The target was a thioesterase domain-containing protein from the grass family, Poaceae, and the binder was a nanobody of 112 residues.

Target sequence: MKEMKKSFAQRVRQQVNAAQSGKQASANAVAGNMDGESPPPPPPAALRLAAMARKWLENPCDSLARSREHACGDAFNTVVMPGFRVSLAEPGRLVCSFRVPATVTDADGRWHAGAMAAAVDNLCSAVVYTADGVHRFTVNQAMSFFSPAAHGEEVEMDGRVAHRKGKMTAAVVEVRRKASGELVAIGRQWMTSTRARPEKNGGSRSKL

Starting nanobody sequence: EVQLVESGGGLVQAGGSLRLSCVASGIDIEGYAMAWYRQPPGNERDWVATIGGSFTEYADSVKGRFTVSRDNAKNTLYLQMNSLEPEDTATYYCWDLTSKIWGQGTLVTVSS

Modelled complex:
């Protein structure tokens, strides 16, 4: 309902404006300050990349009846990804909400750790794609699980580019209960544009 | 901390050329989307060009005259501006799409 982060987004913008007015020759160096709350229109590519990432995350295979070009790469994503909604999409950052459906729960009624890891991998792939428009391959993923999320619970997944080095990009995803902000899991993932070998890509992650 | 520093601006005659540089520190720019913007005197900041991992884009007003590029070894973004016209007079800024960081700008003045 009230996105707890609506105030957060406003706080970030406010800090940028305050820093510009406080530290720089405000009027001249104030490209962000000129439009106080909104920067100049983003480049066309930024809008396109964000829109494609949102579409991919929210529509895992809504055209399964079509040819193979509309398959999400495999049936796995049709189980893992339905119900994802993007609330923020910008270069290098995506915020999504997700209510845990029964189809991805374990025997204890908790969001299955493997399904969560797969969702994190897909979100990292989308996040990195918004930063440069390049499909990247997963090099590794590290997951830390702090508390379970039950069937029917809503979580917020905040994914962002955390580090860039050469052809490697690190993304981090924080998974939190939307109601309380309690940390459910953290995922970290390195991705590369350079294939280790001339082999086919790993399915849907590389189809962004 | 991420910083972008533009340089290479100055006064140039119409029809002339300039190359702007944007040196990045605190991030690697290789393979990431970076953009050039410009703010003409008394006007809004306008998008000029974008370079990504596999693409470049240009505003219609500069297409064919301006070229965006980068030198990954120097972590530097470039804007080569040819056939300059008085309408190209502006402060030019580089911008990192992901970090949302702006440089301080470099002034280009094109005299007729």
């Amino acid at each position: 309902m009230k996105e707890m982060k609506k105030s957060f987004a406003q706080r970030v913008r406010q800090q940028v404006n305050a820093a510009q007015s406080g530290k720089q020759a405000s009027a001249n160096a104030v490209a962000g300050n000129m439009d106080g709350e909104s920067p100049p229109p983003p480049p066309p590519a930024a809008l396109r990349l964000a829109a494609m990432a949102r579409k991919w995350l929210e529509n895992p295979c809504d055209s399964l009846a079509r040819s193979r070009e509309h398959a999400c790469g495999d049936a796995f994503n049709t189980v893992v990804m339905p119900g994802f909604r993007v609330s923020l999409a910008e270069p290098g950052r995506l915020v999504c909400s997700f209510r845990v459906p029964a189809t991805v729960t374990d025997a204890d009624g908790r969001w299955h750790a493997g399904a969560m890891a797969a969702a994190v991998d897909n979100l990292c792939s989308a996040v990195v794609y918004t930063a440069d428009g390049v499909h990247r391959f997963t090099v590794n993923q590290a997951m830390s699980f702090f508390s379970p999320a039950a069937h029917g619970e809503e979580v917020e997944m905040d994914g962002r580019v955390a580090h860039r080095k050469g052809k490697m990009t690190a993304a981090v995803v924080e998974v939190r209960r939307k109601a309380s902000g309690e940390l459910v899991a953290i995922g970290r993932q390195w991705m590369t544009s350079t294939r280790a070998r001339p082999e086919k890509n790993g399915g849907s992650r590389s189809k962004l | 901390e991420v910083q972008l520093v533009e340089s290479g601006g100055g006064l140039v005659q119409a029809g002339g050329s300039l190359r702007l540089s944007c040196v990045a520190s605190g991030i690697d720019i290789e393979g990431y989307a970076m953009a050039w913007y410009r703010q003409p005197p008394g006007n809004e900041r306008d998008w000029v060009a974008t370079i990504g991992g596999s693409f470049t884009e240009y505003a219609d007003s500069v297409k064919g005259r301006f070229t965006v590029s980068r030198d990954n070894a120097k972590n530097t973004l470039y804007l080569q501006m040819n056939s300059l016209e008085p309408e190209d007079t502006a402060t030019y800024y580089c911008w990192d799409l992901t970090s949302k960081i702006w440089g301080q700008g470099t002034l280009v003045t094109v005299s007729s």

The site combined a proline-rich stretch running into a helix (target residues 40 to 49), a turn at Glu90 and Pro91, the segment around Ala131 and Asp132, and a strand and loop from Val161 to Thr169. The nanobody covered the proline-rich stretch largely with framework residues and reached the rest with its CDR loops. Residues are numbered sequentially along each chain, not by an antibody scheme.

All the structures and binding effects described here, however plausible, were computed and not measured. Each candidate was made from the baseline, the best design up to that point, and compared with it.

L97E, in CDR3, was predicted to bind much worse. The binder's Leu97 had packed against Pro43, Ala46 and Pro91 of the target, and with glutamate there the complex could not be modelled reliably. Those neighbours are nonpolar, so a likely explanation was that the carboxylate would have to shed water without gaining a polar partner.

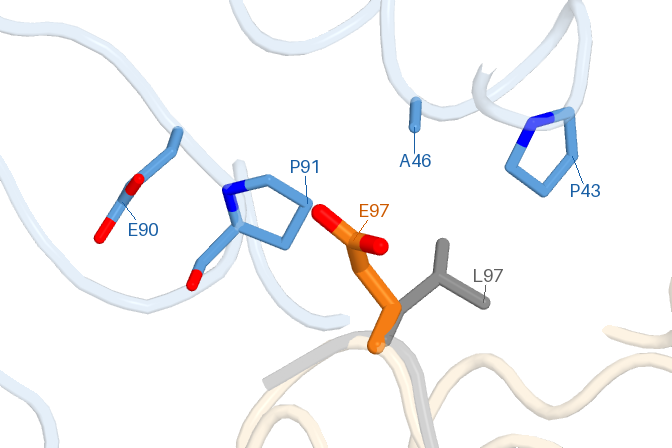
L97E laid onto the baseline pose near target Pro43, Ala46, Glu90 and Pro91, with the old side chain gray, the new one orange and the target's residues blue. In every panel, a dashed line is a polar contact in that particular model; the discussion ignores those that don't recur across predictions.

With F55M, in CDR2, predicted affinity fell sharply. Phe55 had rested on the target's Ala45, and the methionine variant found no convincing placement. Both side chains are hydrophobic, which suggested that the flat, rigid shape of the ring mattered too.

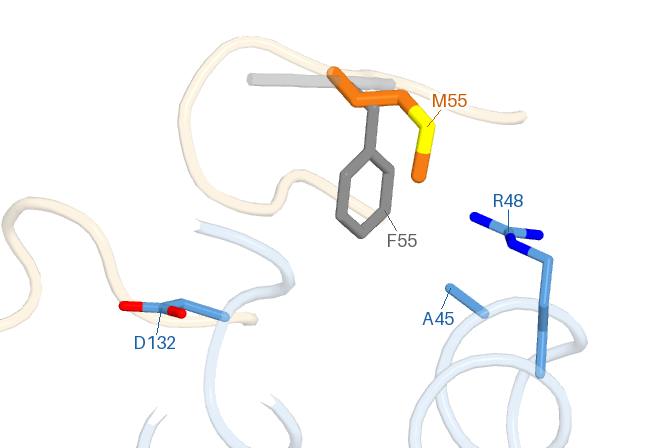
F55M overlaid on the baseline pose, with target Ala45, Arg48 and Asp132.

T98F, in CDR3, was predicted to be strongly deleterious. Thr98 had packed on the target's Val161, and the variant's binding mode was uncertain. Phenylalanine can suit a valine neighbour chemically, but it may have been too large for the space that threonine occupied.

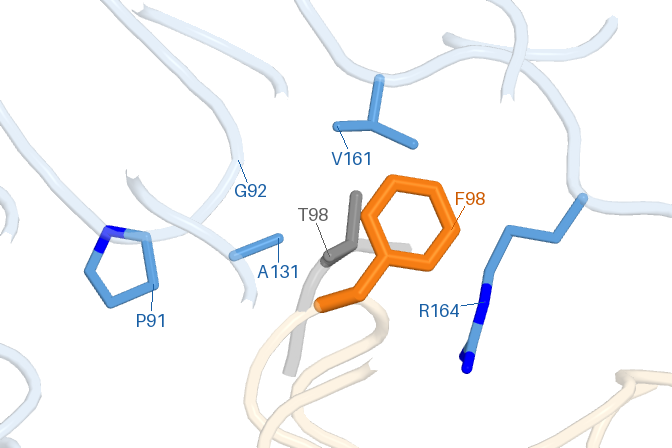
T98F beside target Pro91, Ala131, Val161 and Arg164.

The pair E30Q/F55M was far less likely to bind, by the model. Glu30 in CDR1 had only grazed the target's Lys167, Phe55 had lain on Ala45, and no dependable complex emerged once both were replaced. Since F55M alone had already been very costly, this candidate said little about glutamine at position 30.

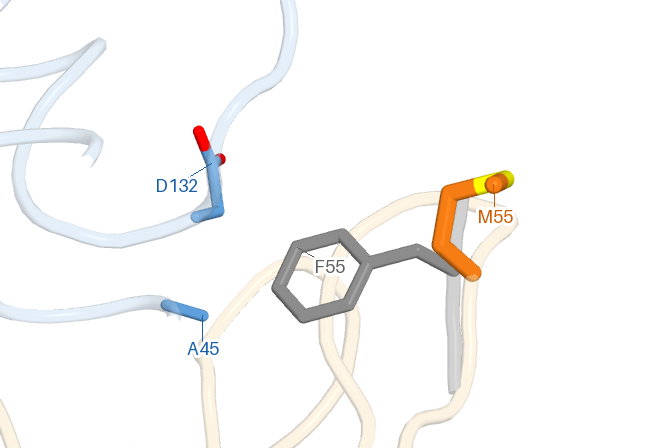
The F55M mutation of this pair, set on the baseline pose near target Ala45 and Asp132.

G52S, in CDR2, brought a steep drop in predicted affinity. Gly52 had made only marginal contact with the target's Asp132, and the serine variant could not be placed with confidence. The binder's neighbouring Gly53 was hydrogen-bonded to Asp132, backbone to backbone, so even a small side chain may have crowded this close approach or altered the loop.

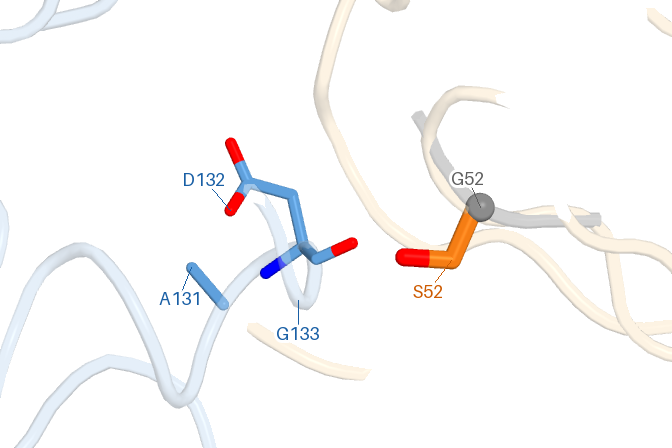
G52S superimposed on the baseline pose beside target Ala131, Asp132 and Gly133.

K100Q, in CDR3, was also predicted to bind far worse. Lys100 had just brushed the target's Glu90 and Pro91, and the glutamine variant had no reliable pose. Such slight contact hardly explained the loss, although removing a positive charge near Glu90 could have contributed.

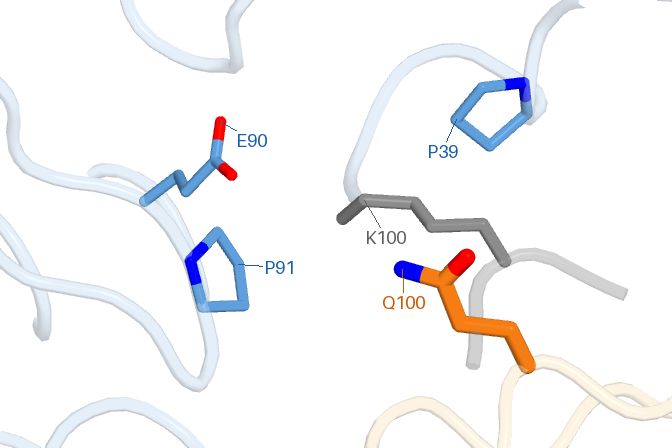
K100Q with target Pro39, Glu90 and Pro91.

D28E, in CDR1, was predicted to be roughly neutral. Asp28 had hydrogen-bonded through its backbone to the target's Arg164 and had also bonded to the backbone of Gly166. Glu28 simply packed on Gly166. Those hydrogen bonds therefore seemed dispensable, at least when the negative charge was kept. The baseline retained aspartate.

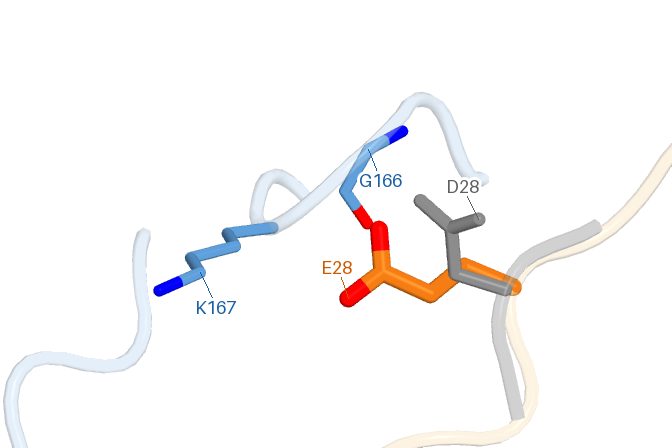
D28E near target Gly166 and Lys167, with the earlier binder laid onto the new pose.

For Y32F/G52P, the model made binding much less likely. Tyr32 in CDR1 had packed on the target's Arg164 and hydrogen-bonded to Thr169, while Gly52 had lain at the edge of Asp132. The double mutant gave no trustworthy complex. It removed a hydroxyl from one loop and put a rigid proline into another, and the two effects could not be separated.

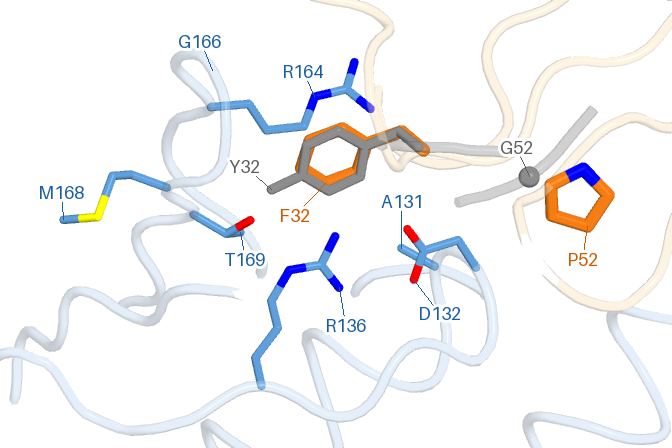
Y32F/G52P among target Ala131, Asp132, Arg164, Gly166 and Thr169.

D28M lowered predicted affinity greatly. In place of Asp28's hydrogen bonds to the target's Arg164 and Gly166, there was no well-defined interface to inspect. Given that glutamate had been tolerated, the missing acid was a reasonable suspect, because this part of the target carries the basic Arg164, Lys165 and Lys167.

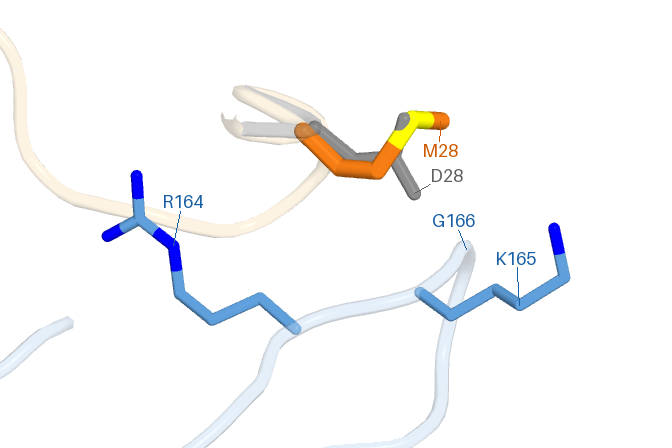
D28M laid onto the baseline pose next to target Arg164, Lys165 and Gly166.

E30Y/K100R was predicted to bind better. Where Glu30 had scarcely reached the target's Lys167, Tyr30 packed on both Gly166 and Lys167. Where Lys100 had only skimmed Glu90 and Pro91, Arg100 packed on Glu90, formed a salt bridge with it and hydrogen-bonded to the backbone of Pro91. The binder's Tyr32 also gained a hydrogen bond to the Gly166 backbone.

An aromatic ring can lie against a glycine and the hydrocarbon part of a lysine, and arginine's broad guanidinium group can serve several acceptors at once. Either mutation could thus have supplied the gain. Both were carried into the new baseline.

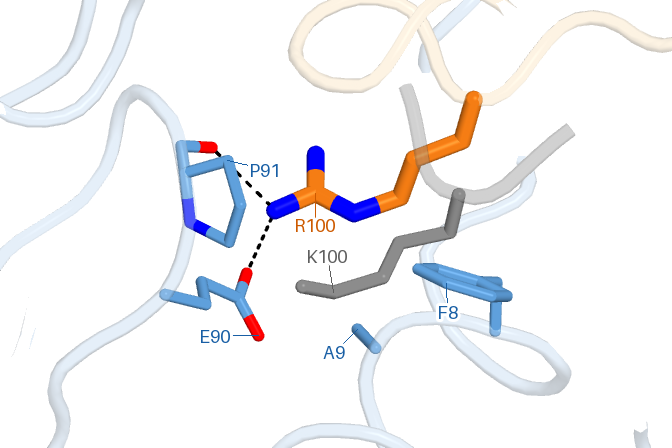
The K100R mutation of this pair, with target Phe8, Ala9, Glu90 and Pro91.

G53I/R100K was predicted to be highly deleterious. Ile53 packed on the target's Val134, but the backbone hydrogen bond between Gly53 and Asp132 was gone. Lys100 kept the salt bridge to Glu90 and the bond to Pro91, losing only the packing on Glu90, and the binder's Glu57 gained contact with the target's Pro44. The lost backbone pairing looked the likelier cause, although neither mutation was tested alone.

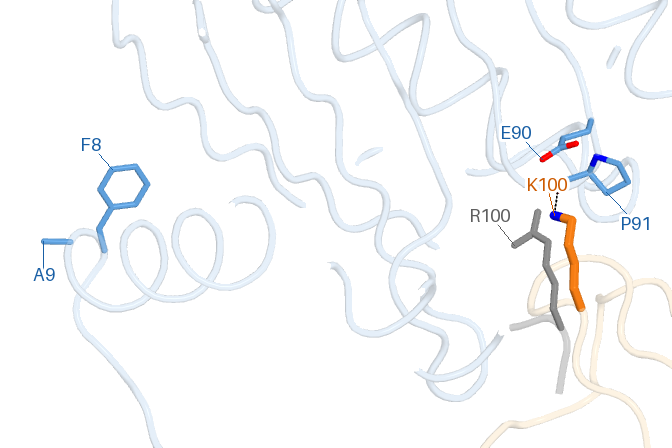
The R100K mutation of this pair, with target Phe8, Ala9, Glu90 and Pro91.

Predicted affinity rose with L97M. Leu97 had packed on the target's Pro43, Ala46 and Pro91, whereas Met97 gave up Pro43, kept the other two and reached Ala131. Unlike glutamate, methionine preserved the nonpolar character of the position, and its unbranched, flexible chain may have fitted the hollow better than leucine. This candidate became the baseline.

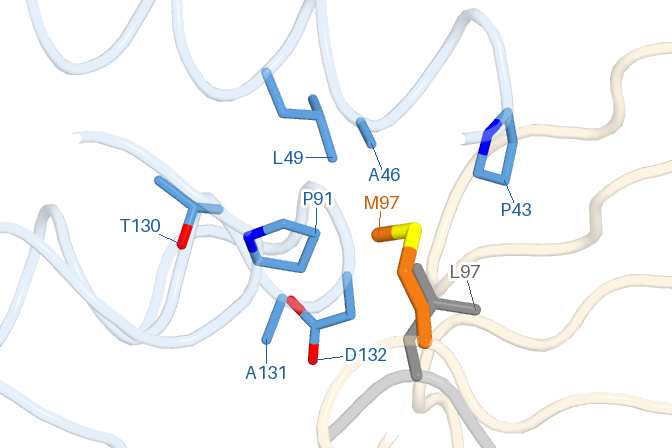
L97M among target Pro43, Ala46, Leu49, Pro91 and Ala131.

D28P left the nanobody much less likely to bind, by the model. In this baseline, Asp28 had packed on the target's Lys165 as well as bonding to Arg164 and Gly166, and the proline variant could not be positioned reliably. Like methionine, proline removed the negative charge beside a basic patch, and it may also have distorted CDR1.

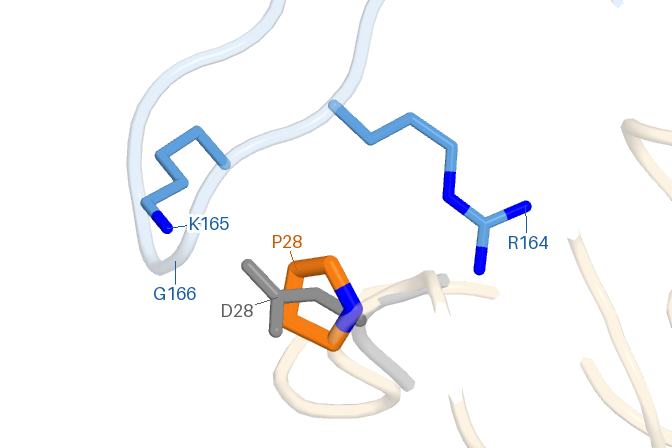
D28P overlaid on the baseline pose by target Arg164, Lys165 and Gly166.

G31S/G52E was predicted to bind far worse. Both glycines, one in CDR1 and one in CDR2, had been in faint contact with the target's Asp132, and the variant's pose was unresolved. Glutamate at position 52 would bring bulk and a like charge close to that aspartate, but the serine's share of the loss remained unknown.

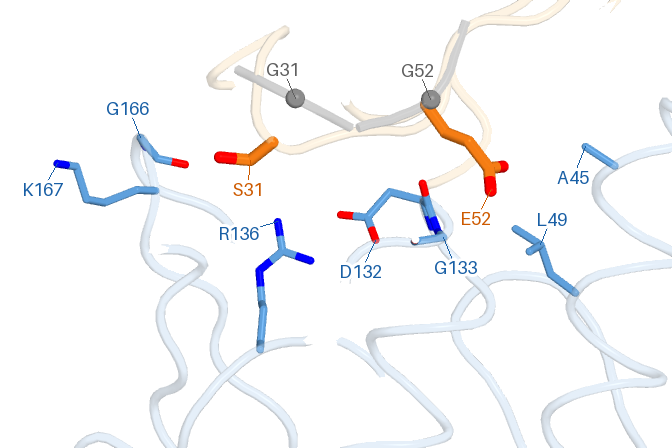
G31S/G52E set on the baseline pose near target Ala45, Asp132, Gly133 and Arg136.

G52W caused another large fall in predicted affinity. Gly52's slight contact with the target's Asp132 gave way to a complex that could not be modelled with confidence. Small serine and bulky tryptophan had now each been costly on their own, suggesting that this position needed glycine's lack of a side chain or its backbone freedom.

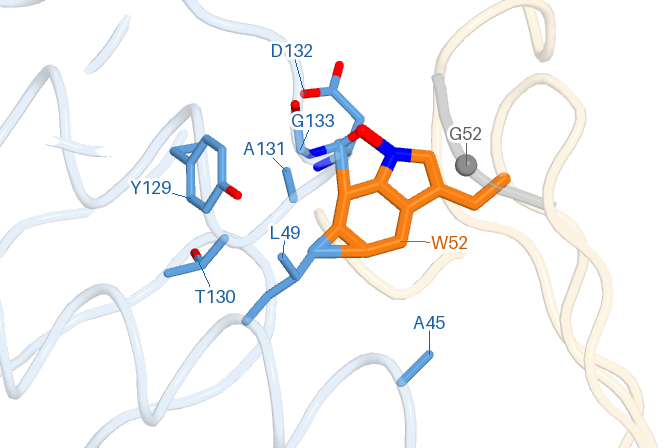
G52W beside target Ala45, Leu49, Tyr129, Ala131 and Asp132.

D96S, in CDR3, was predicted to be severely deleterious. Asp96 had formed a salt bridge with the target's Arg164, and no credible binding mode remained without it. Serine is shorter and uncharged, so it presumably could not replace a carboxylate as the arginine's partner.

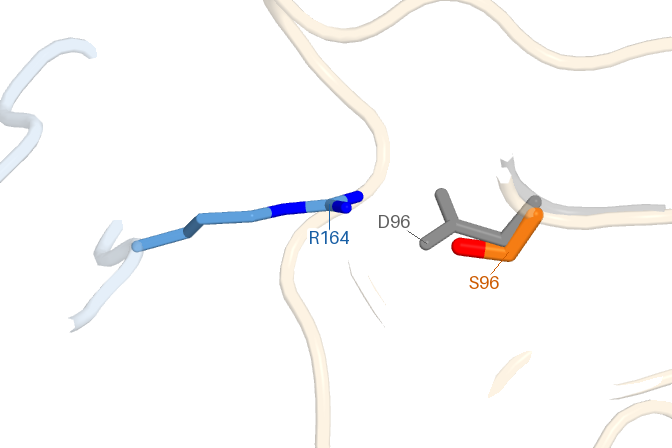
D96S superimposed on the baseline pose, with target Arg164.

Y32T was predicted to be beneficial. Tyr32 had packed on the target's Arg164 and Thr169 and hydrogen-bonded to Thr169 and the backbones of Gly166 and Met168. Thr32 kept only the packing on Arg164. The pose shifted, however, and the binder's Tyr30 gained a backbone hydrogen bond to Arg164 and a hydrogen bond to Ser193. The smaller residue may have let CDR1 settle more favorably, showing how a side chain rich in contacts can still be improved upon. The mutation was kept.

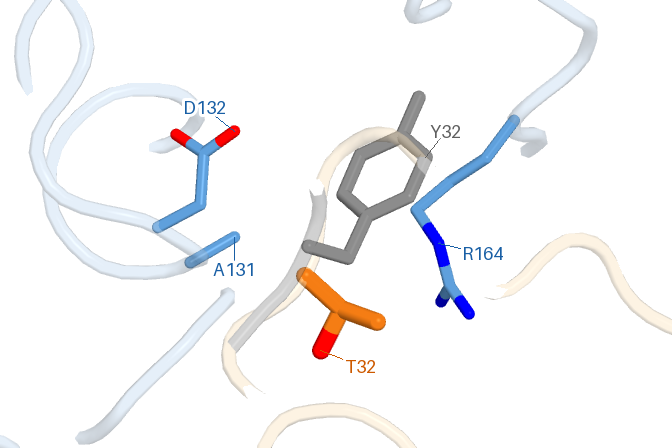
Y32T near target Ala131, Asp132 and Arg164, with the earlier binder laid onto the new pose.

The best design overall carried E30Y/Y32T/L97M/K100R. It was predicted to bind far better than the starting nanobody, and its interface was modelled with confidence.

Final nanobody sequence: EVQLVESGGGLVQAGGSLRLSCVASGIDIYGTAMAWYRQPPGNERDWVATIGGSFTEYADSVKGRFTVSRDNAKNTLYLQMNSLEPEDTATYYCWDMTSRIWGQGTLVTVSS

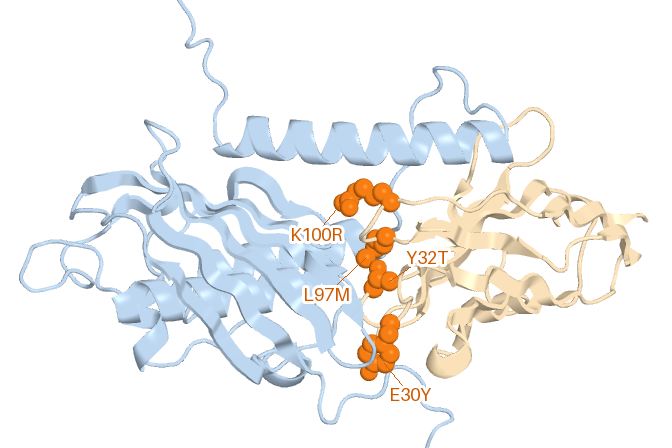
The whole final complex, with the target pale blue, the binder pale orange and the side chains that differ from the start as orange spheres.

Taken together, the predictions favored a binder that met the target's charges with their opposites: Asp96 against Arg164, an acid at position 28 beside the basic loop, and a positive residue at position 100 against Glu90. On the nonpolar surface they favored methionine at 97 against Ala46 and Pro91, phenylalanine at 55 against Ala45 and Leu49, and a compact threonine at 98 against Ala131 and Val161. In CDR1, the preferred combination was tyrosine at 30, lying along Gly166 and Lys167, with the smaller threonine at 32.

Other binder residues carried the interface without being tested. Tyr37, Arg45, Trp47, Trp95 and Trp102 covered the target's prolines, Glu57 paired with Arg48, and Ala33 bonded to the backbone of Ala131.

The predictions argued against replacing Gly52 and, less certainly, Gly53, where CDR2 ran close to the target's Asp132. They also disfavored an acid at 97, a large ring at 98, methionine in place of the ring at 55, and loss of the charge at 28, 96 or 100.